# Shaping a nanobody against TusA

The target is the bacterial sulfurtransferase TusA.

Target sequence: MQNNPEKNEIMYDDTLDCTGLYCPVPIFETRKKIDDMESGKILKLIADDPASEEDIGAWSKTTGNKLLKIEKDRDRFIFYIRKS

Starting nanobody, numbered sequentially along its chain: QVQLVESGGGMVQPGGSLRLSCAASGFTIRRYLMSWVRRAPGKGPEWVSYIEPYGDDTDYADSVKGRFTISRDNAKNTLYLQMNSLKPEDTALYYCARESLTSAEGSYDIWGQGTQVTVSS

Predicted complex (target, then binder):
Amino acid sequence: MQNNPEKNEIMYDDTLDCTGLYCPVPIFETRKKIDDMESGKILKLIADDPASEEDIGAWSKTTGNKLLKIEKDRDRFIFYIRKS
Amino acid sequence: QVQLVESGGGMVQPGGSLRLSCAASGFTIRRYLMSWVRRAPGKGPEWVSYIEPYGDDTDYADSVKGRFTISRDNAKNTLYLQMNSLKPEDTALYYCARESLTSAEGSYDIWGQGTQVTVSS
């Protein structure tokens, strides 16, 4: 099987765009969205608050939801979170 | 081309220690959930530990908790597994793996070749 980072298929089941929102709003919106999702499903979360990387990391640890990947693009973060 | 290369395995007596390394190329390990998985003779893969992207949030299988420590060096793009208090039951081929971004929990899209750890007297 060929391994190519540009060919990684990212499967996500829902998205949440929190750009322009600041702490603690992205956390609250993420919790609401995840609570409505089925276990095992993946959320693509987009945020541009600089605090989001630490906040989402702490939230995933506290709640047991699994943070699978973080992308950084200029001033935006994209988080891929699997609901436990 | 993405690649994971494990090293640091060997033969050790019960109670001993080993440190496994996993050198990654073609991608940045800090951005992905990275795992150690082991395969004992005649058995399927058994998850050992993971480390989450960017943070140091980690978890371990109950069988290794308190004895094994996963870590990474982002500057060297390298994942580590420190194994202490080794037992014969830890004998296995150890792989580092990148967690797939799919709905299937415990699914991996990149594996290394593995490094053998043998614990016997």

Every structure and binding effect described here is computed, not measured.

## CDR1 and CDR2 along the target's strand

The first candidate carries Arg31Asn and Tyr32Trp in the binder's CDR1. Arg31 makes a backbone-to-backbone hydrogen bond with TusA Ile70, while Tyr32 lies against TusA Lys69 and hydrogen-bonds to it. The pair is predicted to enhance affinity, and this becomes the current lead. Asn31 keeps the backbone bond, Trp32 keeps the packing without the hydrogen bond, and binder Asp57 gains a salt bridge to TusA Lys61. The broader ring may suit the hydrocarbon stem of Lys69, though neither mutation can be credited alone.

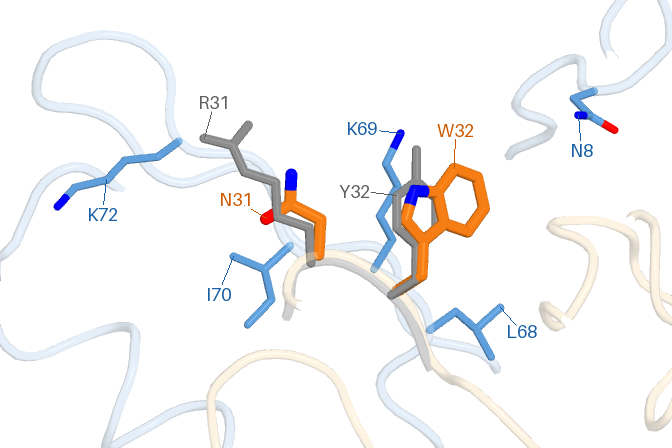
Arg31Asn and Tyr32Trp, with old side chains in gray, new ones in orange, and TusA residues including Lys69 and Ile70 in blue. The close-ups each come from a single predicted structure, whose polar contacts are dashed; the discussion ignores those that don't recur across predictions.

Next come Pro53Ile in CDR2 and Asp109Asn in CDR3. Pro53 nestles against the TusA strand from Leu67 to Ile70, whereas Asp109 only grazes TusA Asn3, Asn4 and Asn8. With these mutations, predicted affinity falls sharply, and the lead stands. The binder cannot be placed with confidence, so there are no new contacts to read. Proline's compact ring may both fit the strand and set the loop's shape, but Asp109Asn could share the blame.

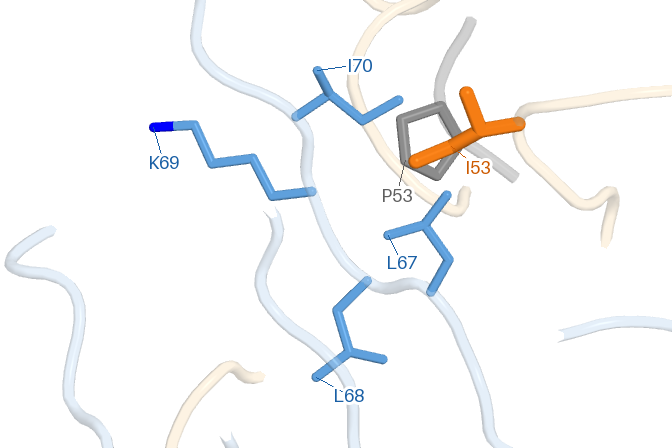
Pro53Ile beside TusA Leu67, Leu68, Lys69 and Ile70.

Another candidate combines the reversions Asn31Arg and Trp32Tyr with Leu33Tyr and Pro53Ala. Asn31, Trp32 and Pro53 line the strand as just described, and Leu33 rests on TusA Lys66 and Leu68, pairing its backbone with that of Leu68. With all four present, the binder's hold is expected to loosen greatly, and none is kept. No reliable binding arrangement emerges. Since the starting design accommodates Arg31 and Tyr32, suspicion falls mainly on the bulky tyrosine at 33 or the missing proline.

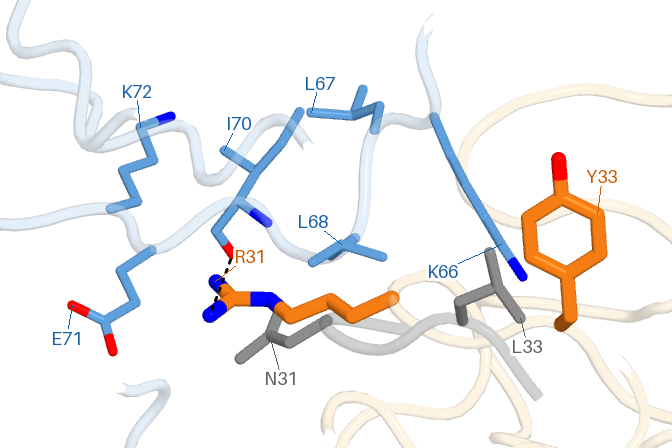
Asn31Arg and Leu33Tyr near TusA Lys66, Leu68 and Ile70.

## CDR3, the hydrophobic patch and its rim

Glu105Gln and Ile110Asp both alter CDR3. Glu105 forms a salt bridge with TusA Lys66 and leans on TusA Arg82, while Ile110 brushes TusA Asn3. The prediction marks this pair as affinity-reducing, so the lead is unchanged. Gln105 retains only a faint contact with Arg82 and Asp110 finds no steady partner, although binder Ser103 gains a hydrogen bond to TusA Asp13. The cost could come from losing the salt bridge in this setting, or from putting a charge at the formerly hydrophobic position 110.

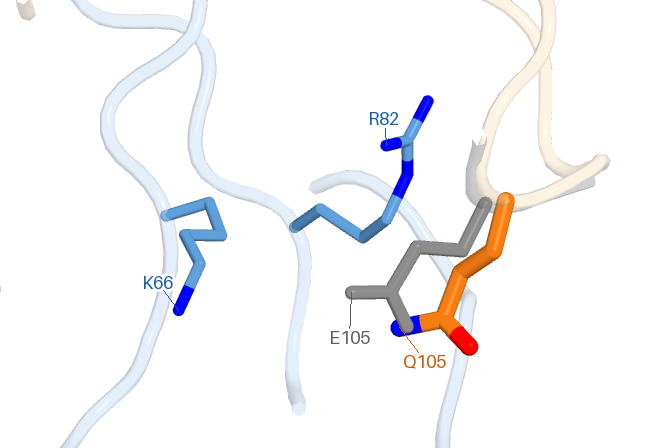
Glu105Gln with TusA Lys66 and Arg82.

Leu101Val is tried on its own. Leu101 sits on a patch formed by TusA Ile10, Leu68, Lys69 and Tyr80, and its backbone bonds to that of TusA Met11. With valine, computed affinity rises, and the candidate becomes the current lead. Val101 keeps all these contacts and adds TusA Ile42, while binder Glu99 settles against Leu68. Here the credit belongs to one mutation. A shorter side chain that branches close to the backbone probably seats more neatly on this largely hydrophobic surface.

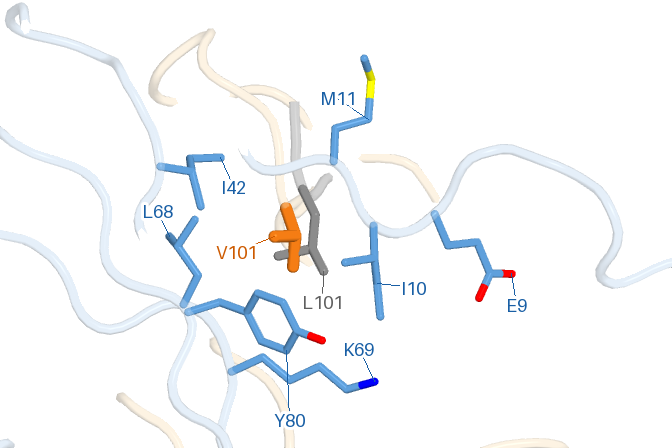
Leu101Val among TusA Ile10, Met11, Ile42, Leu68, Lys69 and Tyr80.

The following candidate pairs Glu52Ala in CDR2 with Ser103Glu in CDR3. Both old residues make only light contact, Glu52 with TusA Ser60, Lys66 and Leu67, and Ser103 with TusA Gly40, Ile42 and Arg82. Provided both mutations are present, the modelled hold tightens, and they join the lead. Ala52 just reaches Leu67, and Glu103 skims Ile42 and Arg82. These contacts do not explain the gain.

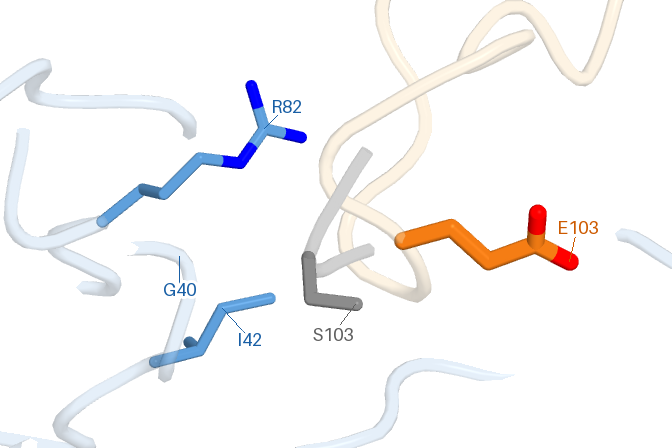
Ser103Glu near TusA Gly40, Ile42 and Arg82.

## The strand and the neighboring helix

Pro53Met now arrives together with Asp109Asn. In the current lead, Pro53 still covers TusA Leu67 through Ile70, and Asp109 rests against TusA Asn8. The combination is predicted to be strongly affinity-reducing and is dropped. Again there is no trustworthy complex to inspect. Branched, small and flexible replacements at 53 have all fared badly, which suggests a need for proline's geometry, although each came with other mutations.

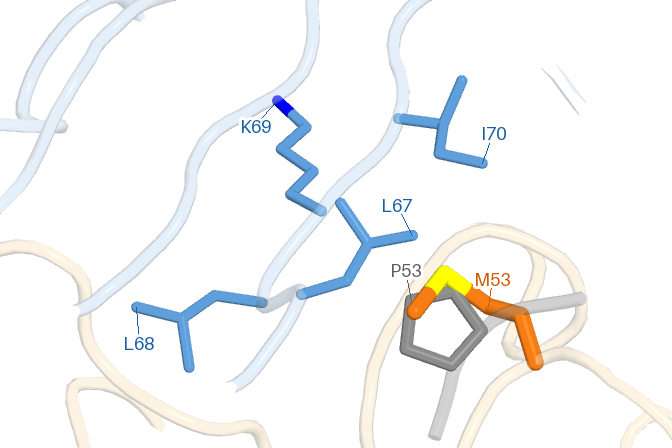
Pro53Met against TusA Leu67 through Ile70.

Leu33Phe and Thr102Ala touch two separate loops. Leu33 contacts TusA Lys66 and Leu68 and shares a backbone bond with the latter, while Thr102 lies on TusA Met11. With this pair, predicted affinity drops steeply, and the lead stays. The binder has no well-defined position on the target. As with tyrosine, an aromatic ring at 33 may be too large to let the backbones meet, though the loss of Thr102 may also matter.

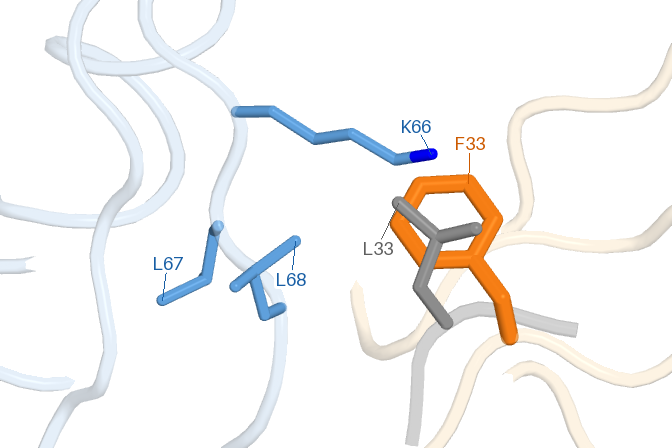
Leu33Phe beside TusA Lys66, Leu67 and Leu68.

The next mutations are Tyr54Leu in CDR2 and Ser100Ala in CDR3. Binder Tyr54 lies against TusA Glu53 and Glu54, and Ser100 has a backbone hydrogen bond to TusA Arg82. With both in place, the hold is expected to tighten, giving a new lead. Leu54 keeps the contact with Glu53, on the helix, and reaches TusA Ile70, while Ala100 loses the hydrogen bond and only brushes TusA Leu68 and Arg82. A smaller aliphatic group may fit better between helix and strand, but its effect is not isolated.

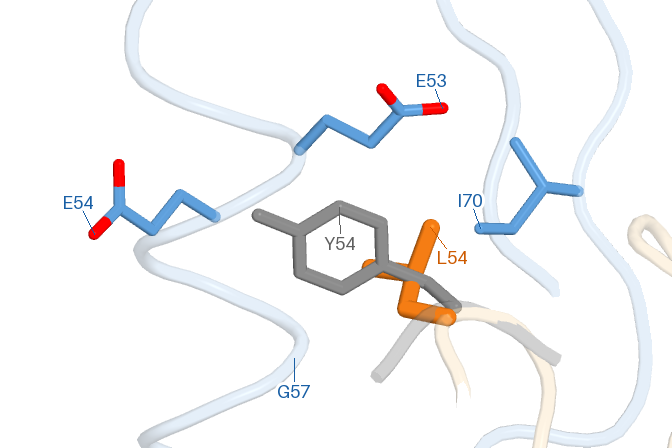
Tyr54Leu with TusA Glu53, Glu54, Gly57 and Ile70.

## The edges of the interface

Glu105Pro and Ser107Asp return to CDR3. By now Glu105 has no salt bridge and merely grazes TusA Arg82, and Ser107 has no lasting contact. With these mutations, computed affinity stays about where it was, so the lead is retained. Pro105 packs against Arg82 and Asp107 remains free. Elsewhere, binder Val101, Glu103 and Trp111 lose their packing against TusA Ile42, Asp13 and Met1, respectively. The gain and the losses may simply cancel.

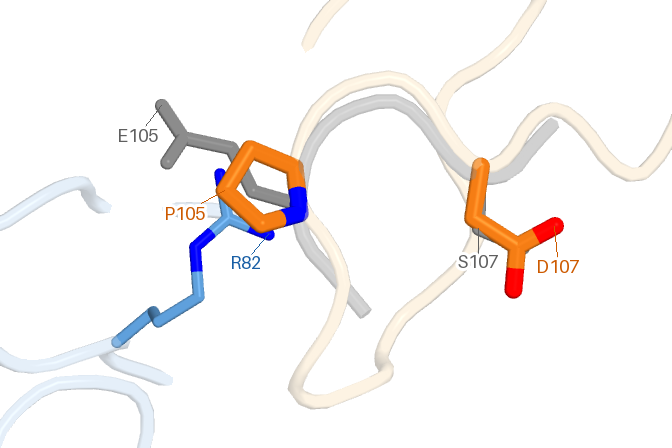
Glu105Pro and Ser107Asp with TusA Arg82.

Glu105Pro and Ser107Asp then reappear alongside Leu54Val and Ala104Lys. Leu54 touches TusA Glu53 and Ile70, Ala104 and Glu105 skim TusA Arg82, and Ser107 has no steady partner. Provided all four are present, the predicted hold tightens, and all enter the lead. Val54 fits against Glu53 and Gly57 of the TusA helix, Pro105 rests on Arg82, and Lys104 only grazes it. Binder Val101 loses its contact with TusA Ile42 and its backbone bond to TusA Met11, and binder Thr102 also leaves Met11. Because the 105 and 107 pair is about neutral by itself, the benefit probably involves Val54, Lys104 or both.

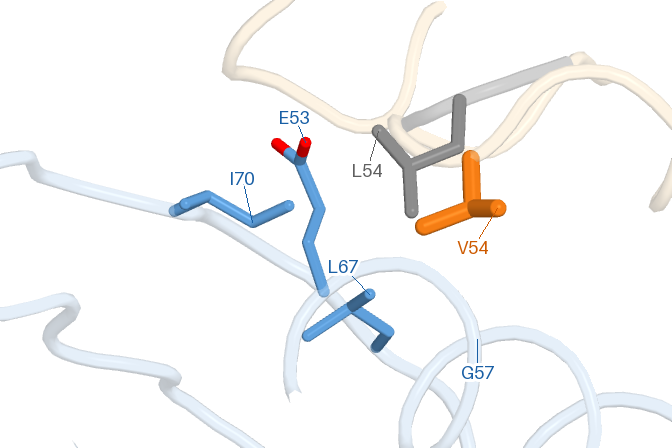
Leu54Val near TusA Glu53, Gly57, Leu67 and Ile70.

In CDR1, the next candidate makes Arg30Lys and Trp32Met. Arg30 forms a salt bridge with TusA Glu53, and Trp32 covers TusA Lys69. This pair is computed to reduce affinity and is set aside. Lys30 keeps the bridge but comes close to the like charge of TusA Lys72, while Met32 still touches Lys69. Repulsion, the loss of a broad aromatic face, or both could be responsible.

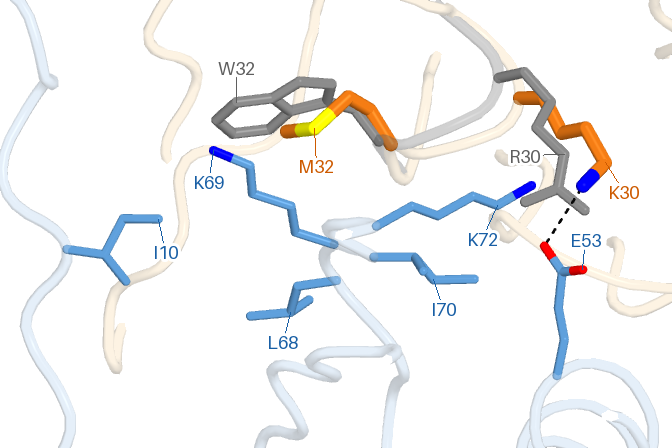
Arg30Lys and Trp32Met with TusA Glu53, Lys69 and Lys72.

Tyr50Phe and Asp57Met alter two polar groups in CDR2. Tyr50 packs against TusA Lys66 and hydrogen-bonds to it, while Asp57 forms a salt bridge with that lysine and touches TusA Lys61. With these mutations, predicted affinity falls, and the lead stands. Phe50 keeps only the packing, and Met57 spreads over TusA Lys61, Gly64 and Lys66. Binder Pro53 and Val101 gain contacts, while Val54 and Asp56 lose some. The likely lesson is that extra packing does not repay stripping Lys66 of its polar partners.

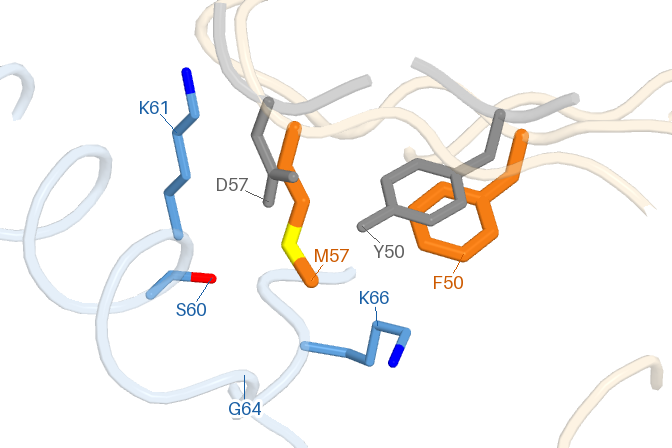
Asp57Met and Tyr50Phe near TusA Ser60, Lys61, Gly64 and Lys66.

## Charged residues in CDR3

Arg98Leu changes a residue at the base of CDR3 that only just reaches TusA Pro5. With leucine there, the modelled hold loosens greatly, and the mutation is not kept. Leu98 packs against Pro5, and binder Val2, Phe27 and Thr28 pick up contacts with TusA Asn4 or Glu6, but Val101 loses TusA Lys69. The binder may be shifting toward the target's N-terminus at the expense of the central patch.

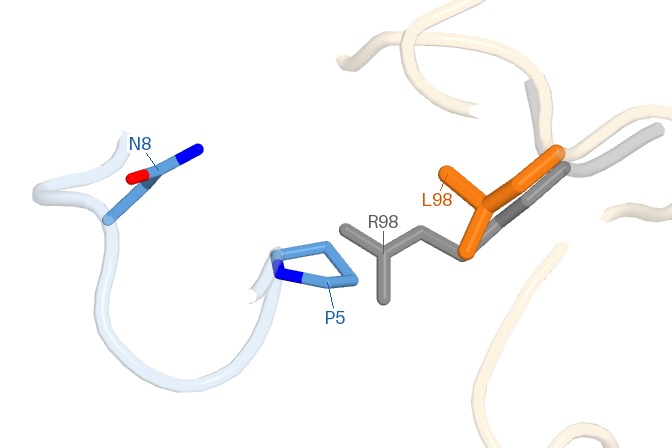
Arg98Leu with TusA Pro5 and Asn8.

Arg98Gln puts a neutral, polar side chain in place of the same arginine, with its light touch on TusA Pro5. It is predicted to be affinity-reducing, though less severely than leucine, and Arg98 stays. Gln98 has no steady contact with the target. Direct contacts explain little here, so the two results suggest that arginine supports the loop's shape or contributes through its charge.

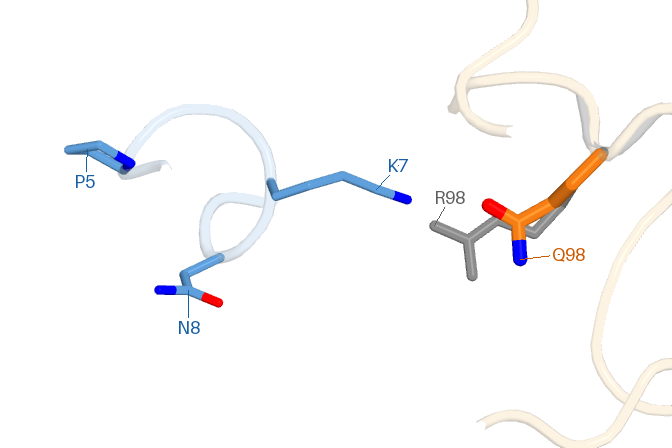
Arg98Gln near TusA Pro5, Lys7 and Asn8.

Glu103Leu replaces a residue in mixed surroundings. Glu103 rests on TusA Gly40 and Lys41 and forms a salt bridge with Lys41, yet it also lies near the negative TusA Asp13. With leucine, predicted affinity falls sharply, and the lead keeps its glutamate. Leu103 packs against TusA Lys41 and Ile42, binder Val101 regains TusA Met11 and Ile42, and binder Lys104 adds a backbone hydrogen bond to TusA Arg82. The salt bridge seems to be worth more than these additions and the relief of repulsion.

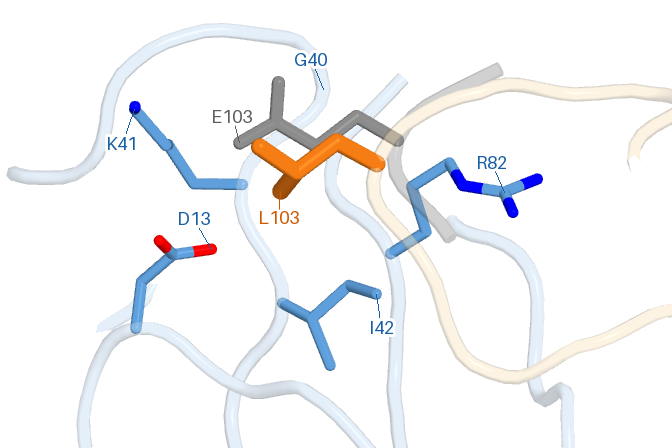
Glu103Leu among TusA Asp13, Gly40, Lys41, Ile42 and Arg82.

## The whole interface

The best design is the lead formed when Leu54Val, Ala104Lys, Glu105Pro and Ser107Asp arrive together, and it is predicted to bind far better than the starting nanobody. Relative to the start, it carries Arg31Asn, Tyr32Trp, Glu52Ala, Tyr54Val, Ser100Ala, Leu101Val, Ser103Glu, Ala104Lys, Glu105Pro and Ser107Asp.

Final sequence: QVQLVESGGGMVQPGGSLRLSCAASGFTIRNWLMSWVRRAPGKGPEWVSYIAPVGDDTDYADSVKGRFTISRDNAKNTLYLQMNSLKPEDTALYYCAREAVTEKPGDYDIWGQGTQVTVSS

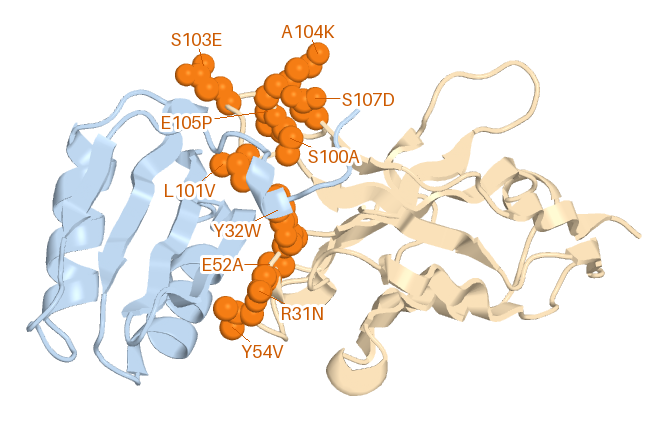
The final complex, with TusA in pale blue, the binder in pale orange, and side chains that differ from the start as orange spheres.

The predictions favor a binder that pairs its backbone at positions 31 and 33 with TusA Ile70 and Leu68, with tryptophan at 32, leucine at 33 and proline at 53 lining that strand. They favor compact aliphatic side chains on either side: valine at 101 on the patch around TusA Ile10, Leu68 and Tyr80 and, less certainly, valine at 54 against the helix.

Around this core they favor polar partners for the target's charges: binder Arg30 for TusA Glu53, Tyr50 and Asp57 for TusA Lys66, Glu99 for TusA Arg82, and Glu103 for TusA Lys41. Binder Arg98 is worth keeping despite its slight contact. The predictions argue against aromatic rings at 33 and replacements for Pro53, though only from combined mutations, and against trading the polar partners of TusA Lys41 and Lys66 for hydrophobic packing.